Interviewer: The target is an AAA family ATPase from Chloroflexota, possibly a single domain of it.

Target sequence: MDSPLISIVGPCSAGKSELARRLRAVGYRVKEVRQEHSGIPTLWRRFSSPDCLIYLDVDLQSAAQREGLEKPSSWWVEEREVRLVHAREHADLYIDTSALTPAEIFERALEFLDTEVTERNKKFHHRGH

Starting binder sequence: MTEIERIKRYLQRLYNRANVLADEQDRVPKQKNVDEAKLARLQARMDVLYSKMAPAFARLDALQ

In silico complex, binder last:
């Protein structure tokens, strides 16, 4: 099987687990990396070498609403400003989930990944072996 | 077992332990009366584990 390895990162409450579940159900190899908790900015690529990195974002107010809070947690600022910065800068696909349903997030990821699989297969055939 | 294999197993153990703490932190209720001290204690424990990973990664990189 020459399926790409997909890693999903992002702040808490961004929908990572649900997207991972849906992508696995259609045959993708997916790892959820706990980058939002990590003191090592590059952790997302140290235990695996993903072919594609998806960053799921959620704005602070939407995250607070999802968690039933009046104000965003102070913990969420460090996630975004320190722990996730490297992954965000290297993401192949960025999705702001703040106004999206899980189905809409999945549809966007599928559209992107279908293109990536086609481009990967095209580059592989062109390089000669 | 080679030194590279020993370092990789050590890193995996630290990573597994950190992920357990991350899961526990995610389960802390984040309602109006959030337990900030518990969140801080869990993060401090994870930070110790990450601080141990950094030099192990550096050693692994030097051997590869």
């Amino acid at each position: 099987m020459d399926s790409p390895l997909i890693s999903i990162v992002g702040p808490c409450s961004a929908g990572k687990s649900e997207l991972a579940r849906r992508l696995r159900a259609v045959g993708y190899r997916v790892k959820e990396v706990r980058q939002e908790h990590s003191g090592i900015p590059t952790l997302w690529r140290r235990f695996s070498s993903p072919d594609c990195l998806i960053y799921l974002d959620v704005d602070l107010q939407s995250a607070a609403q999802r968690e039933g809070l009046e104000k965003p947690s102070s913990w969420w600022v460090e996630e975004r400003e320190v722990r996730l910065v490297h992954a965000r800068e290297h993401a192949d696909l960025y999705i702001d989930t703040s106004a999206l349903t899980p189905a809409e997030i999945f549809e966007r990821a599928l559209e992107f990944l279908d293109t990536e699989v086609t481009e990967r297969n095209k580059k592989f055939h062109h390089r000669g072996h | 077992m080679t030194e590279i294999e020993r370092i990789k197993r050590y890193l995996q153990r630290l990573y597994n332990r950190a992920n357990v703490l991350a899961d526990e932190q995610d389960r802390v209720p984040k309602q109006k009366n959030v337990d900030e001290a518990k969140l801080a204690r869990l993060q401090a424990r994870m930070d110790v584990l990450y601080s141990k990973m950094a030099p192990a990664f550096a050693r692994l990189d030097a051997l590869q």

Designer: All structures and binding outcomes here are computed predictions, not measurements.

Interviewer: The first trial changes the binder's K to T at position 32, Q to A at 43 and F to S at 57. K32 grazes target E70, Q43 meets target W75 and the H37 backbone, and F57 rests against target I40, R46 and F47. Should I expect a boost in binding?

Designer: No, expect a steep decline. No reliable bound arrangement emerges. Shrinking F57 and Q43 may strip away useful contact, but the changes can't be judged separately.

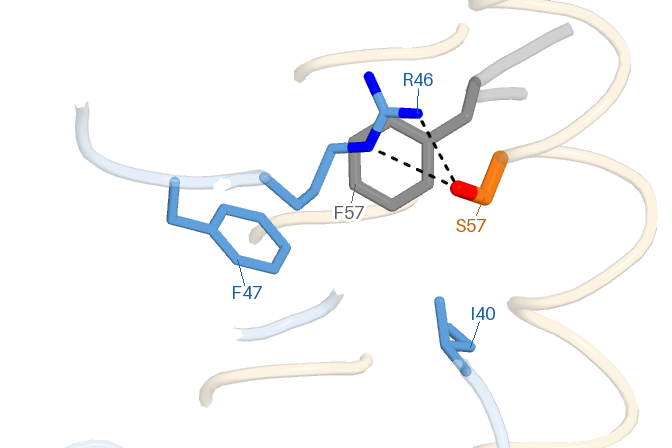
F to S at position 57 beside target I40, R46 and F47, with the old side chain gray, the new one orange and target residues blue. Only one of the repeated predictions is pictured each time, with dashes for its possible hydrogen bonds; the text goes by what most predictions agree on, which may be fewer bonds.

Interviewer: Binder P29, in the first helix, has no consistent target contact. With P to R at position 29, would binding get stronger?

Designer: No, predicted binding stays about the same. R29 reaches target C12 and W75 and forms a salt bridge with E79. Restraining a flexible, well-hydrated side chain may cost what those contacts gain.

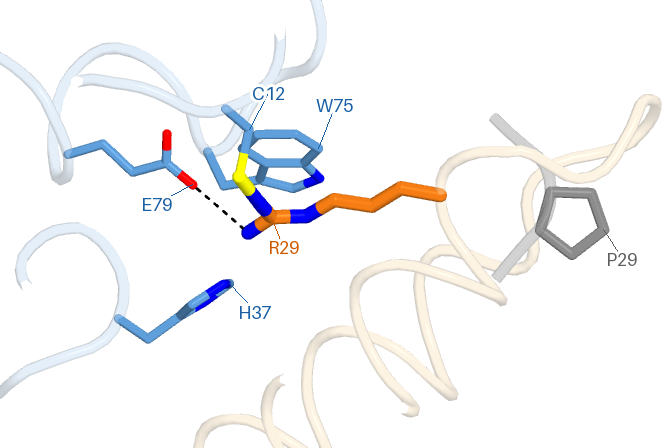
P to R at position 29 near target C12, H37, W75 and E79, with the old binder laid onto the new pose.

Interviewer: Next come K to H at position 30, D to I at 47 and F to I at 57. K30 touches target L69, D47 has no regular partner, and F57 covers target I40, R46 and F47. Could this weaken the interaction?

Designer: Yes, it likely weakens it greatly, and the complex can't be modelled with confidence. Isoleucine may fit F57's patch poorly, though either other change could be responsible.

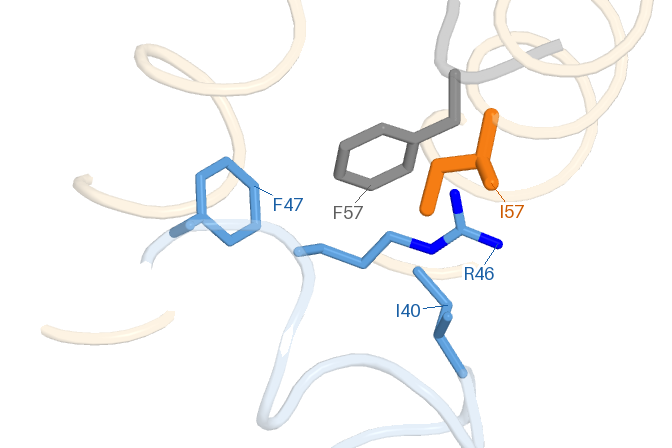
F to I at position 57 with target I40, R46 and F47.

Interviewer: What outcome is expected for F to P at position 57 alone, at that same patch?

Designer: Binding is likely much impaired relative to the best design so far, again with no dependable pose. Proline removes the aromatic ring and probably distorts the binder's second helix.

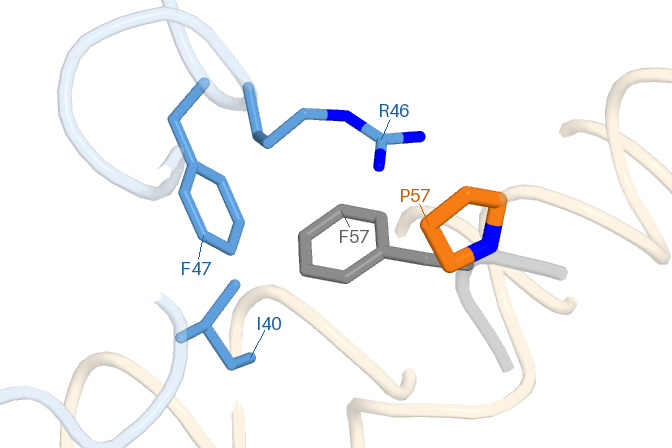
F to P at position 57 near target I40, R46 and F47, with the variant laid onto the earlier design's pose.

Interviewer: Binder D26 forms a salt bridge with target R34 and a hydrogen bond with H37, close to the target's like-charged E36. Would it bind better or worse after D to N at position 26?

Designer: Neither, predicted binding is similar. N26 keeps the hydrogen bond. Losing the charge removes both attraction and repulsion, which may roughly cancel.

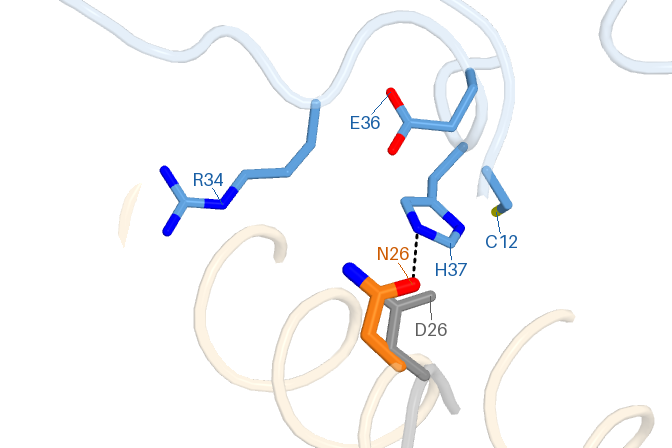
D to N at position 26 among target C12, R34, E36 and H37.

Interviewer: Binder A40, in the second helix, lies against target W75. With A to V at position 40, would the complex be more or less stable?

Designer: About equally stable in the prediction. Valine touches the same ring and finds no new partner, so its extra bulk apparently adds little.

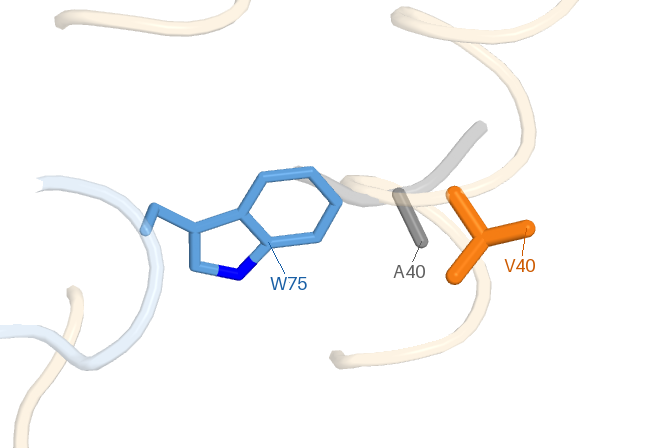
A to V at position 40 beside target W75.

Interviewer: Neighboring L39 also leans on target W75. Should I expect L to A at position 39 to boost binding?

Designer: Yes, a boost is likely, and this becomes the best design so far. A39 still touches W75, which now meets binder Q25, V28 and P29 and loses contact with binder E36, A40 and Q43. The smaller side chain seems to let the ring settle toward the first helix.

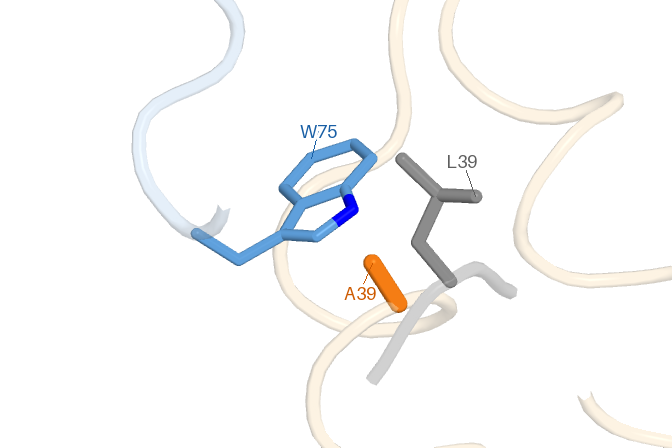
L to A at position 39 beside target W75.

Interviewer: Building on A39, take Q to E at position 25, Y to F at 50 and F to L at 57. Q25 hydrogen bonds to target H37 and touches W75, Y50 lines the target's H37 to I40 stretch, and F57 covers I40, R46 and F47. Would binding get stronger?

Designer: No, it should stay about the same. E25 only brushes H37, F50 keeps most of the packing and adds L43, and L57 retains I40 and R46. Binder K32 gains a salt bridge with target E70, so gains may mask losses. In this combination, Y50's hydroxyl and F57's ring appear dispensable.

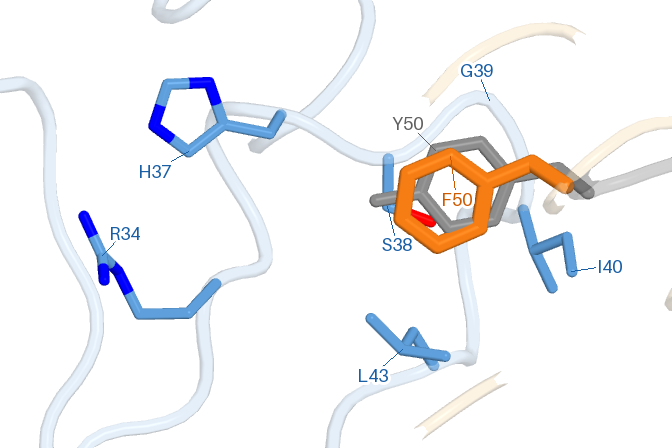
Y to F at position 50 with target R34, H37, S38, G39, I40 and L43.

Interviewer: Now Q to F at position 25, P to R at 29 and A to K at 40. Q25 contacts target H37 and W75, P29 touches W75 and W76, and A40 has no lasting partner. Could these weaken the interaction?

Designer: Unlikely; they should strengthen it, and all are carried forward with A39. F25 packs against H37 and W75, R29 touches C12, W75 and W76 and pairs with E79, and K40 reaches W75. Enclosing that tryptophan more fully may be the benefit, though no single change can take the credit.

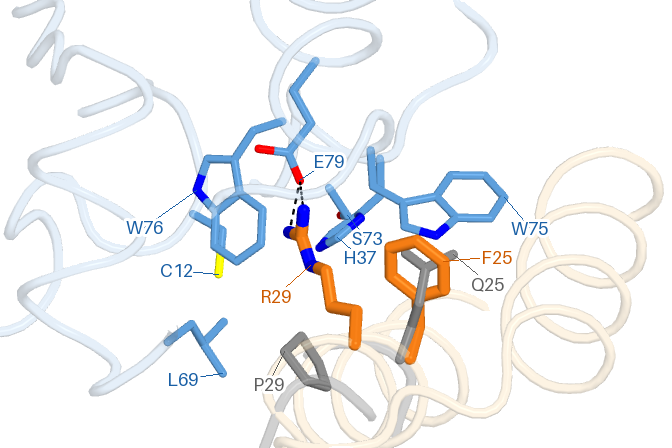
P to R at position 29 and Q to F at position 25 among target C12, H37, L69, S73, W75, W76 and E79.

Interviewer: Binder A22 sits against target H37. What is expected from A to G at position 22?

Designer: Binding is likely comparable to the best design so far. G22 skims target R34 and H37, and binder D26 loses its salt bridge while N19 gains contact with R34. The methyl group seems to matter little.

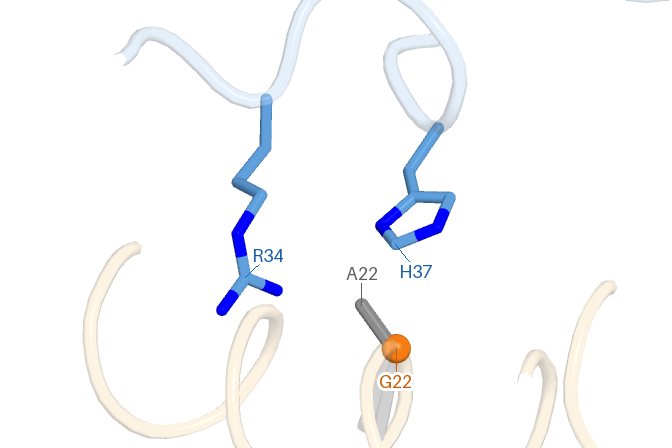
A to G at position 22 near target R34 and H37.

Interviewer: R29 touches target C12, W75 and W76 and pairs with E79. Is binding better or worse after R to G at position 29?

Designer: Neither, it should be similar. Glycine makes only glancing contacts, while binder V34 picks up W75. As in the earlier single change here, arginine seems to offer little net benefit despite its many partners.

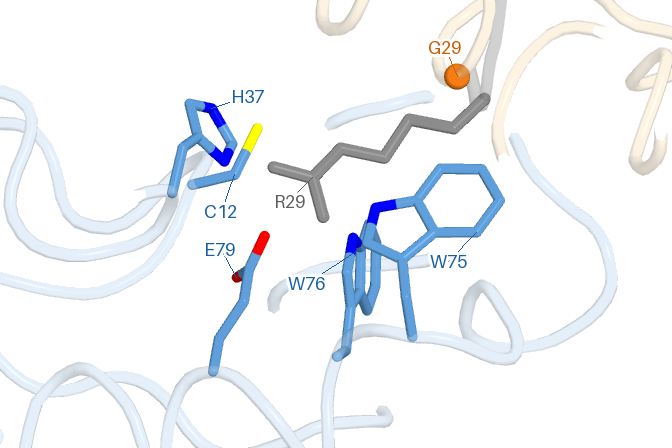
R to G at position 29 with target C12, H37, W75, W76 and E79.

Interviewer: Y50 spans target H37, S38, G39, I40 and L43. Would Y to W at position 50 make the complex more or less stable?

Designer: It is predicted to be about equally stable. W50 covers the same residues and hydrogen bonds to the H37 backbone. This surface appears to accept different aromatic rings.

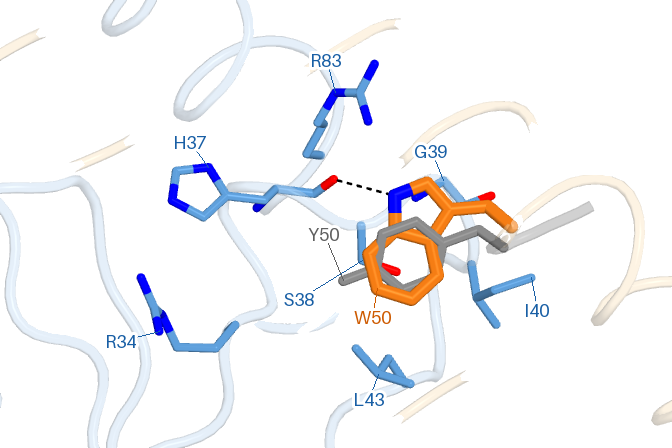
Y to W at position 50 with target R34, H37, S38, G39, I40, L43 and R83.

Interviewer: Consider F to W at position 25, R to H at 29 and M to L at 46. F25 contacts target H37 and W75, R29 reaches C12, W75, W76 and E79, and M46 rests on H37. Should I expect a boost?

Designer: No, expect a large decline. W25 keeps the same partners, but H29 loses the salt bridge and L46 hardly reaches H37. Since glycine is tolerated at 29, the lost bridge is an unlikely explanation by itself. Crowding at 25 or looser packing at 46 might contribute.

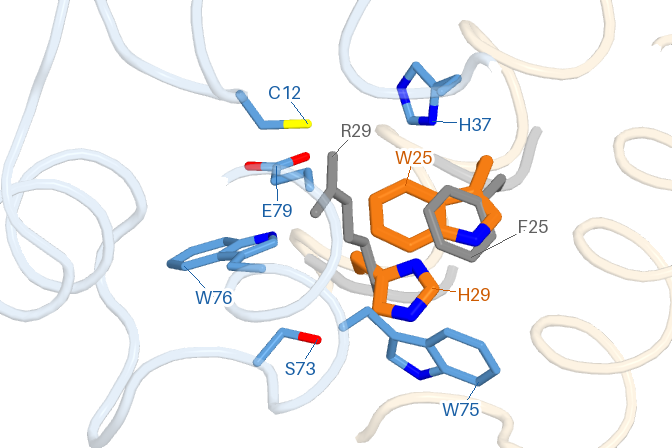
R to H at position 29 and F to W at position 25 among target C12, H37, S73, W75, W76 and E79.

Interviewer: Binder Q43 lies against target W75. With Q to I at position 43, would binding get stronger?

Designer: No, it is predicted to weaken instead. I43 still touches W75, but binder E36 loses its hydrogen bond to that ring. That bond also disappears harmlessly in other trials, so the contacts don't settle the cause. A branched, nonpolar side chain may fit poorly here.

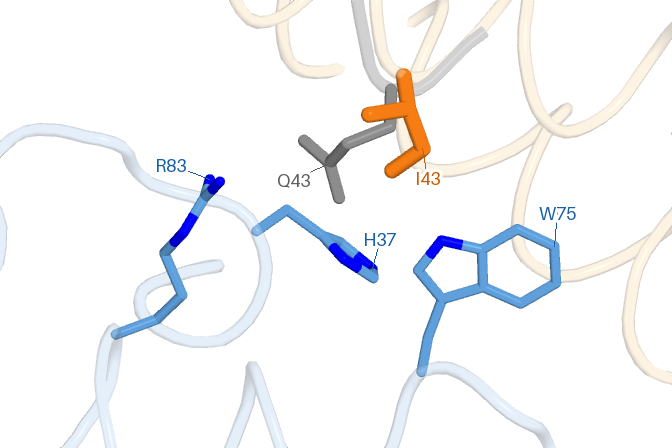
Q to I at position 43 near target H37, W75 and R83.

Interviewer: K32, in the binder's loop, just grazes target L69. Could K to Q at position 32 weaken the interaction?

Designer: Unlikely; it should stay similar. Q32 hydrogen bonds to the backbone of target G68, but at this edge of the interface the bond probably just replaces one with water.

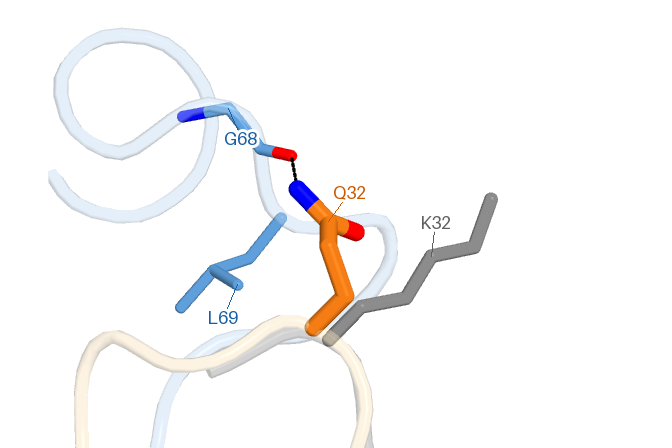
K to Q at position 32 near target G68 and L69.

Interviewer: What is expected from Q to M at position 43, D to E at 47 and Y to V at 50? Q43 touches target W75, D47 forms a salt bridge with R83, and Y50 covers H37 through I40 and L43.

Designer: Binding is likely far poorer than for the best design so far. M43 and E47 keep those partners, but V50 reaches only I40. Uncovering that target loop is a plausible cause, although the other changes may share the blame.

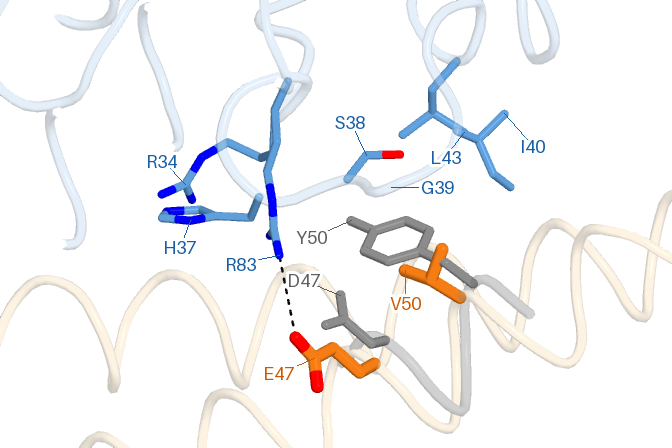
Y to V at position 50 and D to E at position 47 with target R34, H37, S38, G39, I40, L43 and R83.

Interviewer: Take L to V at position 11, D to L at 26 and R to Y at 29. L11 touches target F47, D26 bonds with R34 and H37, and R29 meets C12, W75, W76 and E79. Better or worse?

Designer: Much worse, according to the prediction. V11 keeps F47, Y29 turns to target E67 and S73, and L26 has no stable contact. Unlike asparagine, leucine can't hydrogen bond to H37, which may matter, but its effect isn't isolated.

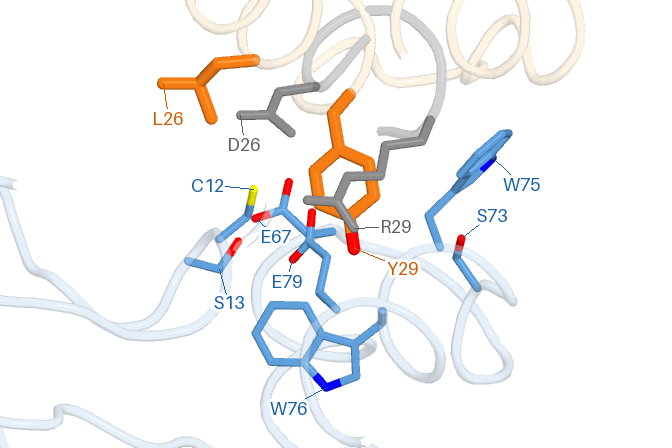
R to Y at position 29 and D to L at position 26 with target C12, S13, E67, S73, W75, W76 and E79.

Interviewer: Now K to W at position 32, E to Y at 36 and A to W at 54. K32 brushes target L69, binder E36 hydrogen bonds to target W75, and A54 just reaches I40. Is the complex more or less stable?

Designer: Less stable, in the prediction. W32 finds no steady partner, Y36 lies against W75, and W54 meets target I40 and P41. Binder Q43 loses W75, so the added bulk may disturb the existing fit.

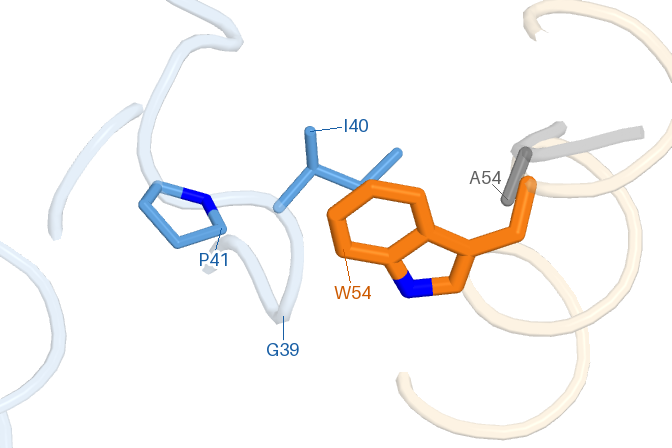
A to W at position 54 with target G39, I40 and P41.

Interviewer: Which design is best overall?

Designer: The one combining L to A at position 39, Q to F at 25, P to R at 29 and A to K at 40. Its interface is modelled confidently, and its predicted binding is far better than the starting binder's.

Final binder sequence: MTEIERIKRYLQRLYNRANVLADEFDRVRKQKNVDEAKAKRLQARMDVLYSKMAPAFARLDALQ

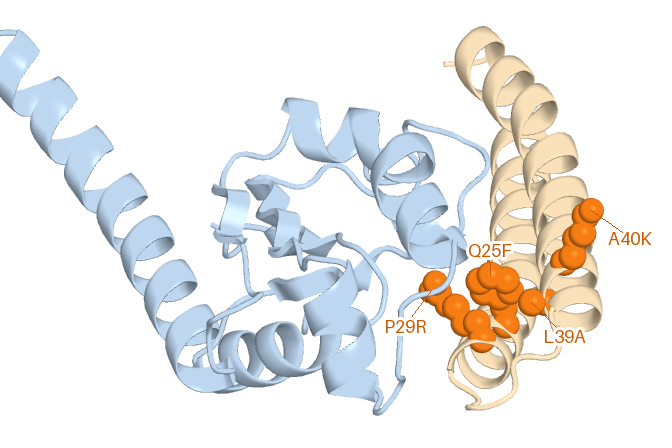
The whole final complex, with the target pale blue, the binder pale orange and side chains that differ from the start as orange spheres.

Interviewer: What does this target want from a binder?

Designer: The predictions favor close packing around target W75 and H37, with a small residue at binder position 39 and, as a group, F25, R29 and K40, though the arginine is replaceable. They favor glutamine over isoleucine at 43, a hydrogen-bonding side chain at 26, and an aromatic ring at 50 across the target's H37 to I40 loop. Binder L11, Y15, M53 and F57 cover the hydrophobic patch of target I40, L43 and F47, with leucine apparently tolerated at 57. Binder D23, K30, D47 and D61 pair with target R34, E67, R83 and R46, though an added polar contact is no guarantee of a gain.

The predictions argue against proline at 57 and, less certainly because those changes come in groups, against serine or isoleucine there, valine at 50, leucine at 26 and several bulky rings added together at the edges.